# Reshaping a minibinder against a DjlA-like domain

The surface this binder covers is mostly helical: a greasy patch with a short loop on one side and charged residues on the other. It belongs to a Hyphomicrobiales protein containing a co-chaperone DjlA N-terminal domain. The binder, 71 residues long, meets it mainly with its second and third helices.

Target sequence: MSKPGGFGGMVSKLGALISEKSAVEKVADNPELMAELLLLVRMSFADGSVNPPEAVAFTSILGRELDLDADEAGEVLRFIDDFGYETSSAQAAEMLADLSEDRKREVMAHLAQMARADGSVTEAERVLFHATARRLGLE

Starting binder: HLSEEEERRVDEIFARRIREYLEEFPGRPPSNIDYLIIFMQILSELPDLDPVAVYRFNQEQARKYEEARRQ

The predicted pose of the binder on its target:
């Protein structure tokens, strides 16, 4: 079967990179974590830039909730920057559809924290949040 | 708000990380995600500083770098 683009293609490229860069091993066997990270990046850059409260919230989520130190986060974020274009936000959300209800609520809490970090929510952030919630069956 | 000394320390780390980036990825200008990575690296090296103030200052340094690079 030919290798499609999108999330499957992105995961395949991650596997190839792991033989060269062991710092991203935490996400290699956890496609749901990669999908959540991609959604967090998309939320962070929804309007093309990341404001200060969003950057702080993003950093806290990666470190405290997803257990990625600065070096690990940097390697994974660079990978997403280089190859994330292959995966839509819809495709990432579909990879999360079979999570437990508790994990789905946790994903949505992280996305909400990002969207509300500066006390307001842009239309792009609102659209992404609610589209994700619908795909997870929470709306 | 950062003190003048704190701003100097952040700027020194920013300059070093940009240089390291260019050595690792020659000919590739940093993306917005690369600047976010540098922010996280600065916080890791200077964990006692106010993260919001660090990010604001780092955004300004990134803007100056990008303007200088275009000229």
């Amino acid at each position: 079967m030919s290798k499609p683009g999108g999330f499957g293609g992105m995961v395949s490229k991650l596997g190839a990179l792991i033989s060269e860069k062991s710092a991203v091993e935490k996400v290699a066997d956890n496609p749901e974590l990669m999908a959540e990270l991609l959604l967090l990046v998309r939320m962070s850059f929804a309007d093309g830039s990341v404001n200060p409260p969003e950057a702080v919230a993003f950093t806290s989520i990666l470190g405290r909730e997803l257990d990625l130190d600065a070096d690990e986060a940097g390697e994974v974020l660079r990978f997403i920057d280089d190859f994330g274009y292959e995966t839509s936000s819809a495709q990432a959300a579909e990879m999360l559809a079979d999570l437990s209800e508790d994990r789905k609520r946790e994903v949505m809490a992280h996305l909400a924290q990002m969207a509300r970090a500066d006390g307001s929510v842009t239309e792009a952030e609102r659209v992404l949040f609610h589209a994700t919630a619908r795909r997870l069956g929470l709306e | 708000h950062l003190s003048e000394e704190e701003e100097r320390r952040v700027d020194e780390i920013f300059a070093r990380r940009i240089r390291e980036y260019l050595e690792e990825f020659p000919g590739r200008p940093p993306s917005n995600i690369d600047y976010l990575i540098i922010f996280m690296q600065i916080l890791s090296e200077l964990p006692d500083l106010d993260p919001v103030a660090v990010y604001r200052f780092n955004q300004e340094q990134a803007r100056k770098y990008e303007e200088a690079r275009r000229q």

Every structure here is a model, and every effect on binding is computed rather than measured. Each step makes one or two swaps in the current lead, initially the starting binder, and is judged against it.

## Step 1: Ile37Leu

Binder Ile37, in helix 2, rests on target Gly74, Leu77 and Arg78. Honestly, the Ile37Leu mutant looks like a big step backward in the predictions. It has no reliable docked structure. Leucine only moves a branch outward, so this spot probably cares about exact shape.

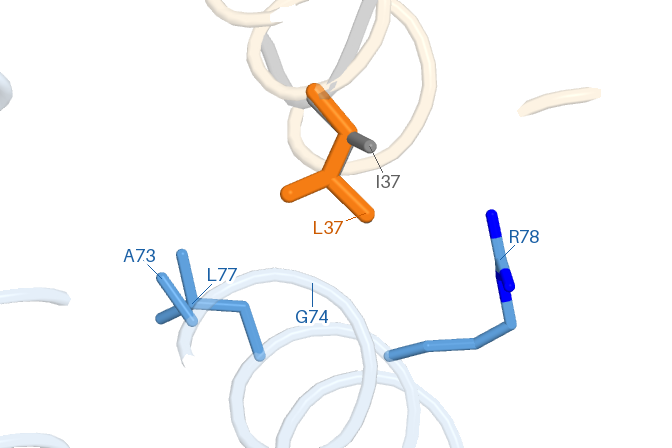
Ile37Leu beside target Gly74, Leu77 and Arg78, with the old side chain gray, the new one orange and target residues blue. These views use one predicted model apiece and draw its polar contacts as dashes; the discussion ignores those that don't recur across predictions.

## Step 2: Asp34Glu and Ser44Ile

In helix 2, Asp34 forms a salt bridge with target Arg78 near Asp81, while Ser44 grazes target Ala70. Given both swaps, the variant is expected to fall far short of the current lead. Glu34 keeps the bridge and Ile44 meets Ala70, but two hydrogen bonds to the target's loop disappear. Extra bulk from either swap may shift the helix.

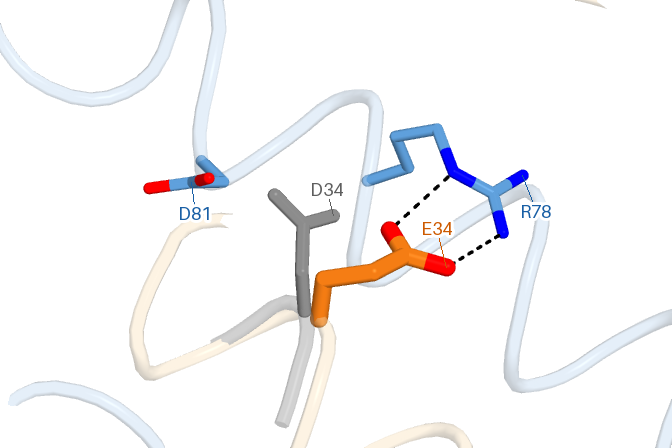
Asp34Glu with target Arg78 and Asp81.

## Step 3: Met40Val

Binder Met40 reaches from helix 2 to target Thr59, Ala73 and Leu77. Met40Val renders the binder much less potent in the model. Valine touches only target Ala70 and may be too small to fill the space.

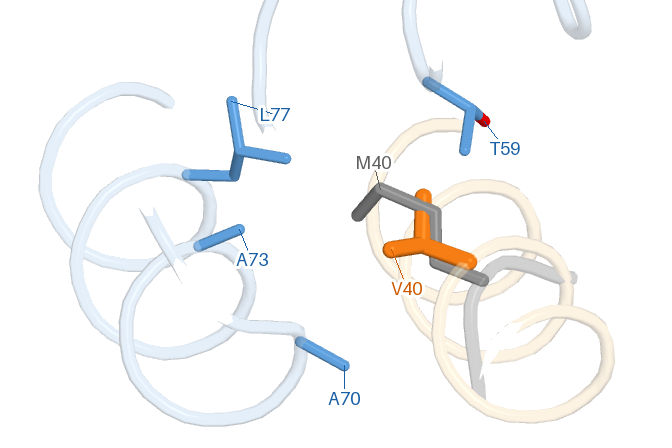
Met40Val with target Thr59, Ala70, Ala73 and Leu77.

## Step 4: Ile33Lys and Pro51Met

Ile33 in helix 2 sits against target Phe45, Leu77 and Asp81, and Pro51 in helix 3 against target Val56. With these swaps, predicted binding appears sharply diminished, and no dependable complex emerges. Burying lysine in a greasy patch is a plausible cause, though losing the proline could also matter.

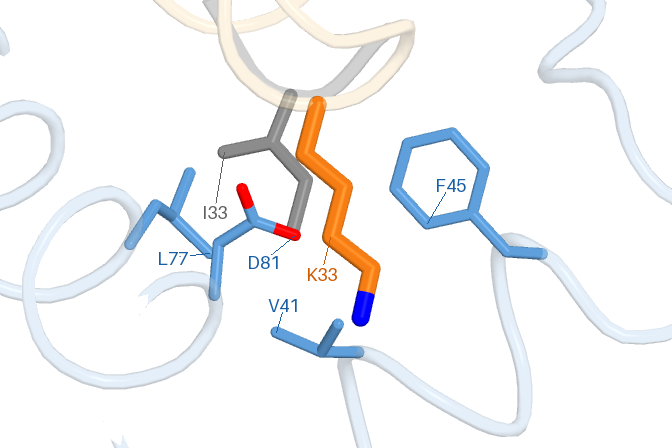
Ile33Lys with target Phe45, Leu77 and Asp81.

## Step 5: Ser44Phe and Arg56Leu

Binder Ser44 lies at the edge of target Ala70, and Arg56, in helix 3, leans on target Pro52. Introducing this pair greatly decreases predicted affinity. Phe44 spreads across target Thr59, Gly63, Asp69 and Ala70, while Leu56 only brushes Pro52. Farther away, binder Ser31 and Asn32 lose their contacts, so the ring may be levering the binder out of place.

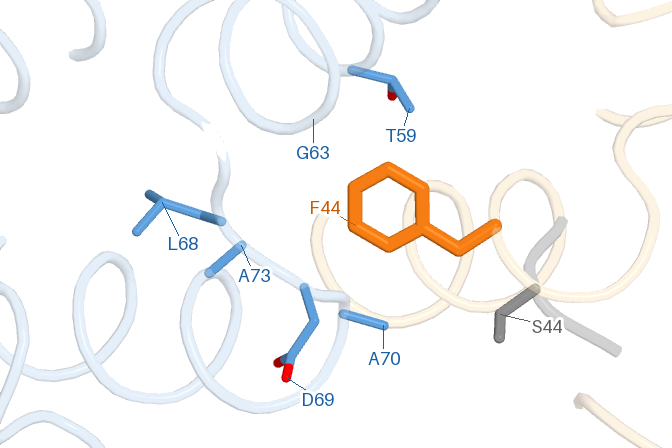
Ser44Phe with target Thr59, Gly63, Asp69 and Ala70.

## Step 6: Ser31Arg

Ser31, in the loop before helix 2, hydrogen-bonds to target Asp81. Honestly, the modelled Ser31Arg mutant looks like a wash. Arginine forms salt bridges with target Asp81 and Asp82, but approaches the positive Arg78, and binder Asn32 loses its contacts. The gains and costs may cancel.

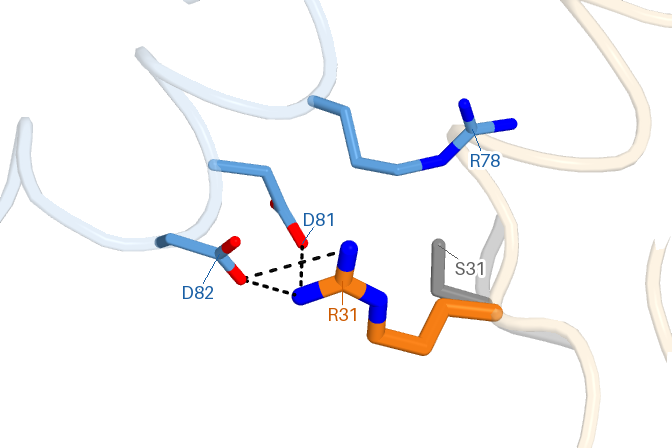
Ser31Arg with target Arg78, Asp81 and Asp82.

## Step 7: Ile37Gln and Gln59Met

Binder Ile37 covers target Gly74, Leu77 and Arg78, while Gln59 in helix 3 hydrogen-bonds to the backbone of target Val50. Given these swaps, the variant is expected to trail the current lead badly. Its placement is uncertain. A polar amide probably suits the snug site at 37 poorly, but methionine also gives up a hydrogen bond.

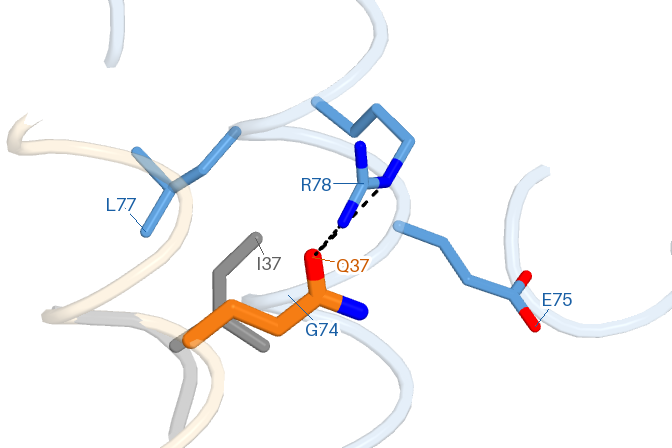
Ile37Gln with target Gly74, Leu77 and Arg78.

## Step 8: Asp34Lys

Binder Asp34 pairs with target Arg78 while lying near the like-charged Asp81. Asp34Lys renders the binder far less potent, by prediction. Lysine puts a positive charge beside Arg78, and binder Phe25 loses its hold on that residue. Trading attraction for repulsion is the likely problem.

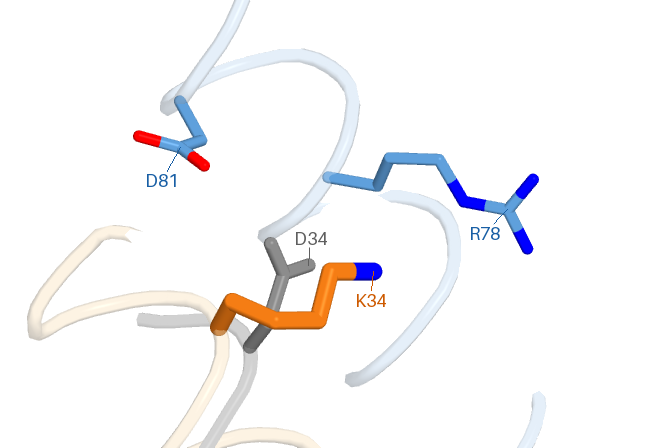
Asp34Lys with target Arg78 and Asp81.

## Step 9: Phe25His and Tyr55Ile

Loop residue Phe25 touches target Arg78. Tyr55, in helix 3, covers target Val50, Asn51, Pro52 and Ala55 and hydrogen-bonds to the Val50 backbone. In the presence of both swaps, computed binding appears much weaker. His25 still meets Arg78, whereas Ile55 touches target Pro52, Ala55 and Val56 and leaves the loop. That lost coverage is the likelier cause.

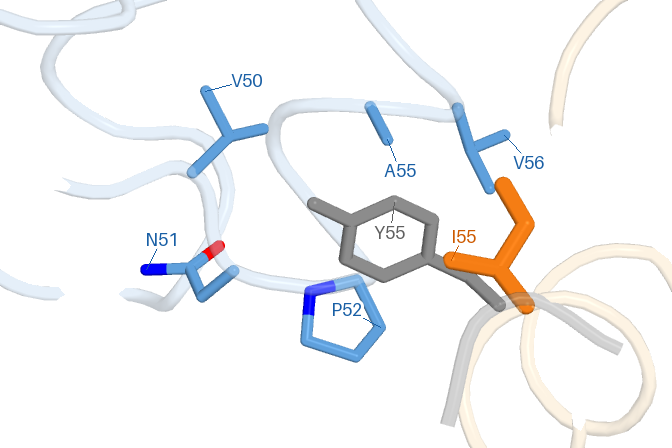
Tyr55Ile with target Val50, Asn51, Pro52, Ala55 and Val56.

## Step 10: Tyr21Phe

Tyr21, in helix 1, makes glancing contact with target Arg78. Introducing Tyr21Phe leaves predicted affinity essentially unchanged. The ring now settles against Arg78, and the hydroxyl seems dispensable.

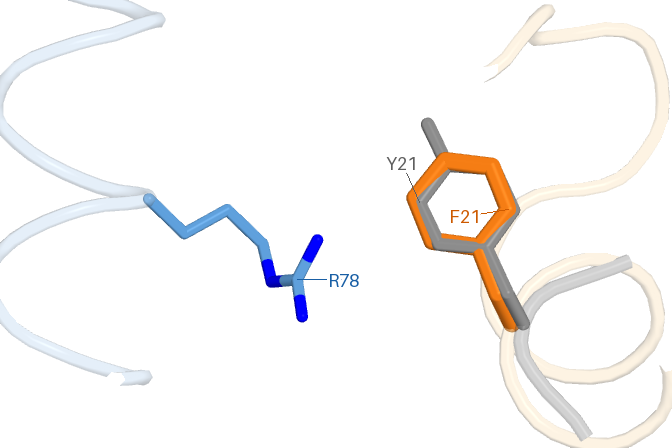
Tyr21Phe with target Arg78.

## Step 11: Gln41His

Gln41, in helix 2, has no consistent partner on the target. Honestly, the Gln41His mutant looks like an improvement in the model, and it becomes the current lead. Histidine lies against target Ala70 and Asp71, although binder Gln59 loses its hydrogen bond. A compact, polar ring plausibly suits this partly charged rim.

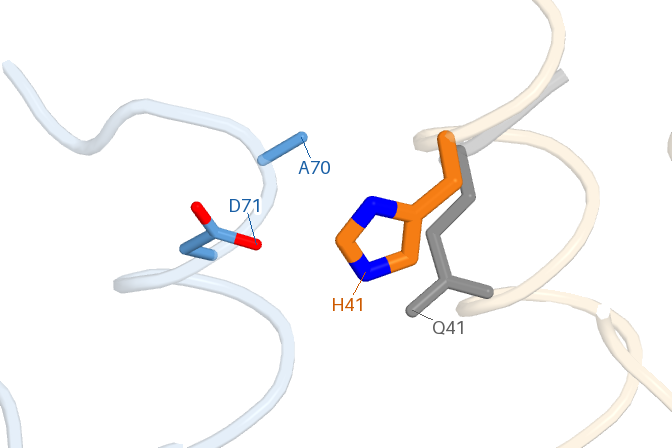
Gln41His with target Ala70 and Asp71.

## Step 12: Phe25Leu and Val52Ala

Binder Phe25 rests on target Arg78, and Val52 in helix 3 skims target Pro52 and Val56. Given these swaps, the variant is expected to roughly equal the current lead. Leu25 lets go of Arg78, and Ala52 stays peripheral. Binder Arg28 gains a salt bridge to target Asp81 and Gln59 recovers its hydrogen bond, perhaps compensating.

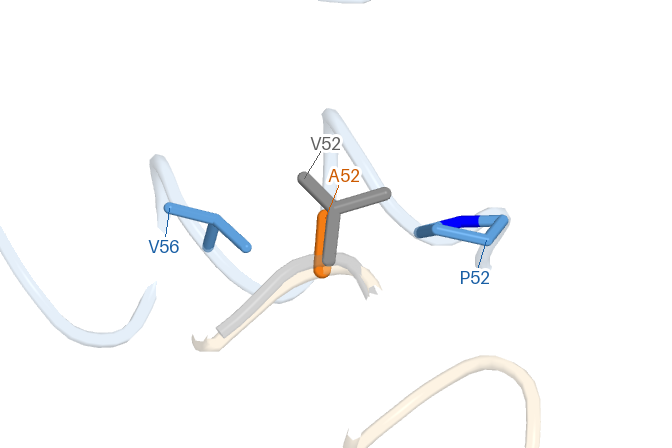
Val52Ala with target Pro52 and Val56.

## Step 13: Tyr55Phe

Binder Tyr55 offers the target's Val50 loop both a ring and a hydrogen bond. Tyr55Phe renders the binder neither more nor less potent in the model. Phenylalanine loses the bond but still covers target Val50, Asn51, Pro52 and Ala55, suggesting that the ring does most of the work.

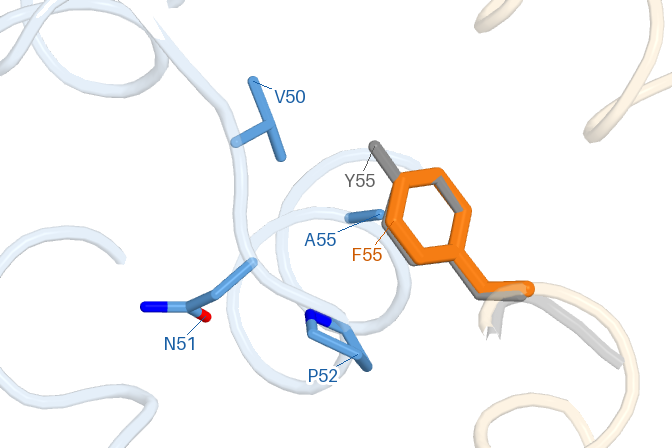
Tyr55Phe with target Val50, Asn51, Pro52 and Ala55.

## Step 14: Ile37Met

Binder Ile37 nestles among target Gly74, Leu77 and Arg78. In the presence of Ile37Met, predicted binding appears greatly diminished. Methionine touches the same residues, so contacts alone don't explain the drop. Together with the leucine result, it suggests a need for isoleucine's stiff shape, branched close to the backbone.

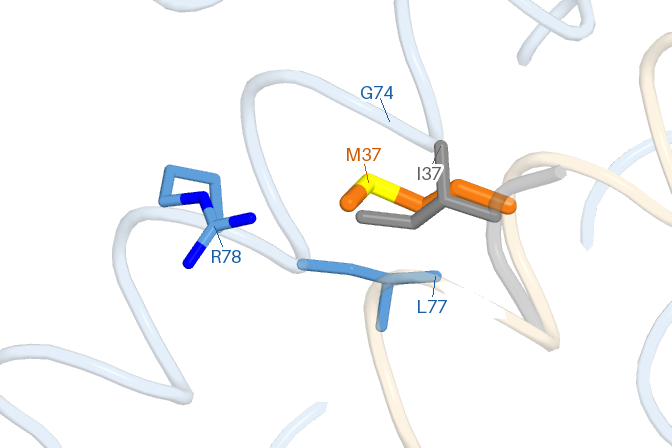
Ile37Met with target Gly74, Leu77 and Arg78.

## Step 15: Tyr55His

Binder Tyr55 spans target Val50, Asn51, Pro52 and Ala55. Introducing Tyr55His steeply decreases computed affinity. Histidine keeps only Pro52 and Ala55, abandoning the loop as isoleucine did. The site seems to want a larger, greasier ring.

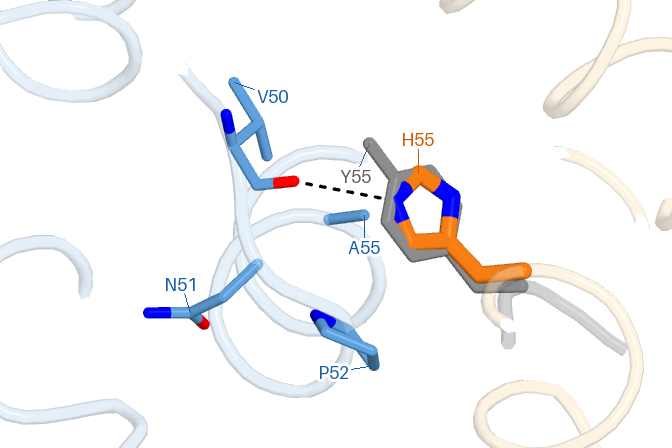
Tyr55His with target Val50, Asn51, Pro52 and Ala55.

## Step 16: Glu24Ala

Glu24, in helix 1, makes no lasting contact with the target. Honestly, Glu24Ala looks like a wash in the predictions. Alanine makes none either, as expected for a position outside the interface.

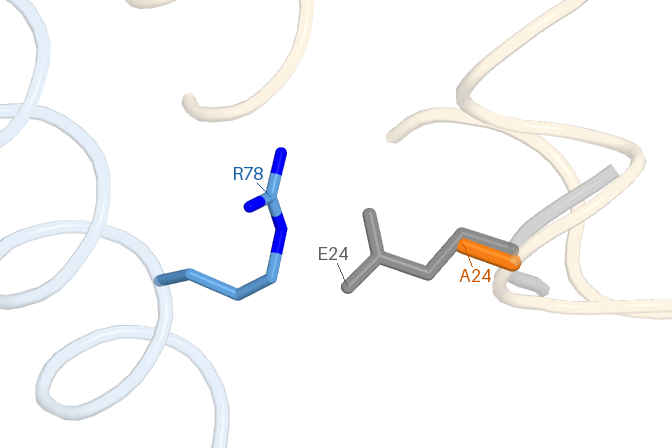
Glu24Ala with target Arg78.

## Step 17: Phe39Gln and His41Phe

In helix 2, Phe39 touches target Ala55, and His41 touches target Ala70 and Asp71. Given these swaps, the variant is expected to fall far below the current lead. The model finds no convincing way to dock it. Losing a hydrophobic contact at 39 or placing a nonpolar ring beside Asp71 could be responsible.

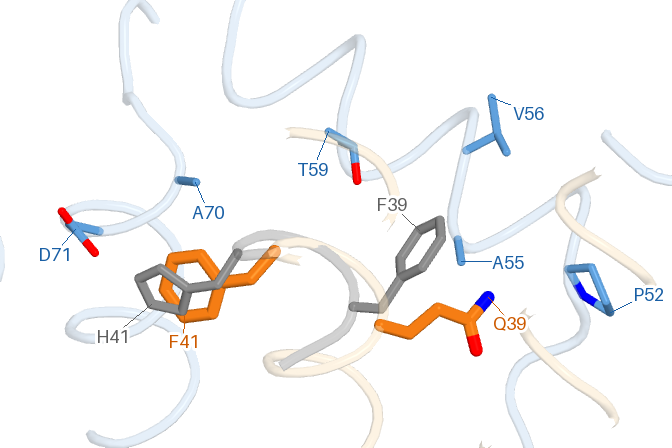
Phe39Gln and His41Phe with target Ala55, Ala70 and Asp71.

## Step 18: Asn32Ala and Arg56Leu

Asn32, at the start of helix 2, meets target Phe45, and binder Arg56 meets target Pro52. These swaps render the binder about equally potent, by prediction. Both contacts survive, so neither seems to need a polar group. Leucine's tolerance here also points toward Ser44Phe as the trouble in step 5.

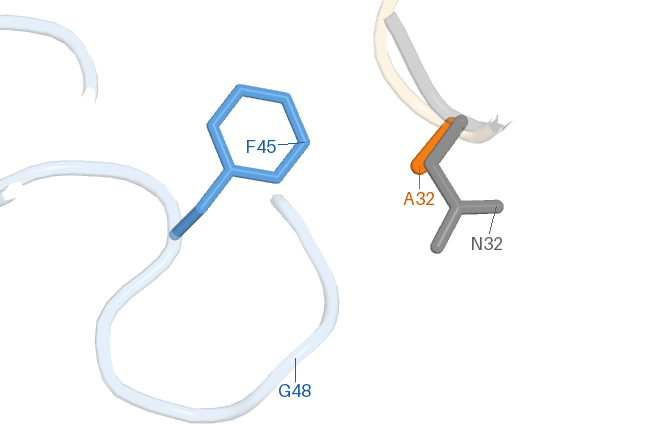
Asn32Ala with target Phe45 and Gly48.

## Step 19: Met40Ile and Val52Glu

Binder Met40 contacts target Thr59, Ala73 and Leu77, while Val52 just reaches target Pro52 and Val56. In the presence of both swaps, predicted binding appears enhanced, and the variant becomes the current lead. Ile40 sits on target Ala70 and Ala73, and Glu52 lies along target Pro52 and Pro53. Isoleucine may fill space that valine could not, and glutamate's length may extend the contact, but neither is tested alone.

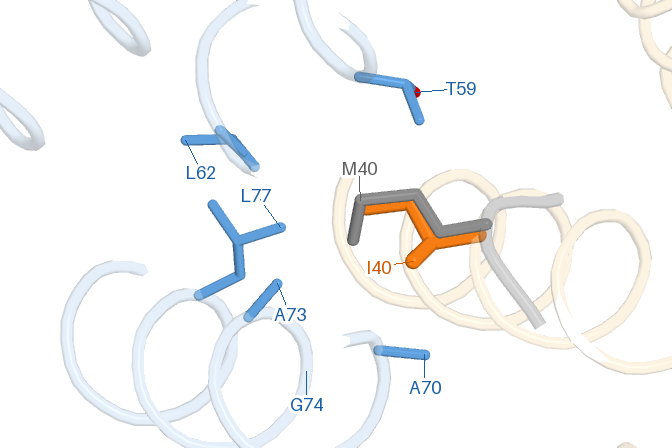
Met40Ile with target Thr59, Ala70, Ala73 and Leu77.

## What this target wants

The best design carries Met40Ile, Gln41His and Val52Glu. It is predicted to bind better than the starting binder, with a confidently modelled interface.

Final binder: HLSEEEERRVDEIFARRIREYLEEFPGRPPSNIDYLIIFIHILSELPDLDPEAVYRFNQEQARKYEEARRQ

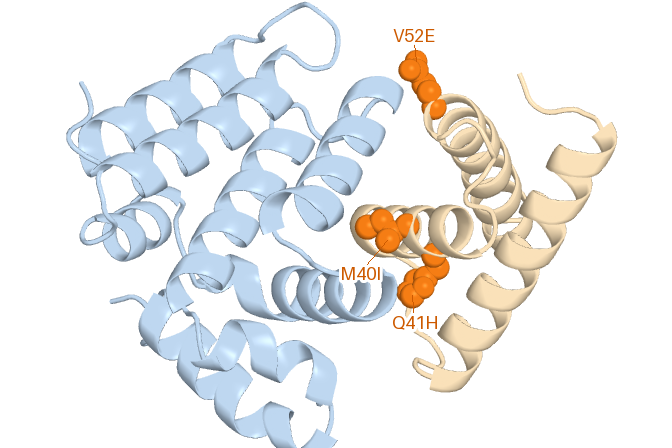
The final complex, with the target pale blue, the binder pale orange and side chains that differ from the start as orange spheres.

The predictions favor a closely fitted hydrophobic face on helix 2. That means isoleucine specifically at binder position 37, over target Gly74 and Leu77, and methionine or isoleucine rather than valine at 40. Ile33 and Leu36 cover target Phe45, and Phe39 meets target Ala55, though none of these three is varied alone.

Around that core, the models favor aspartate at binder position 34 facing target Arg78, histidine at 41 beside target Ala70 and Asp71, and tyrosine or phenylalanine at 55 over the target's Val50 loop. Glutamate at 52 is favored in combination with Ile40. Binder positions 21, 24, 25, 31, 32 and 56 tolerate some change.

The predictions argue against reshaping Ile37, putting a positive charge at 34 or shrinking the ring at 55. On evidence from paired swaps only, they also disfavor polar side chains at 33 and 39 and bulk at 44.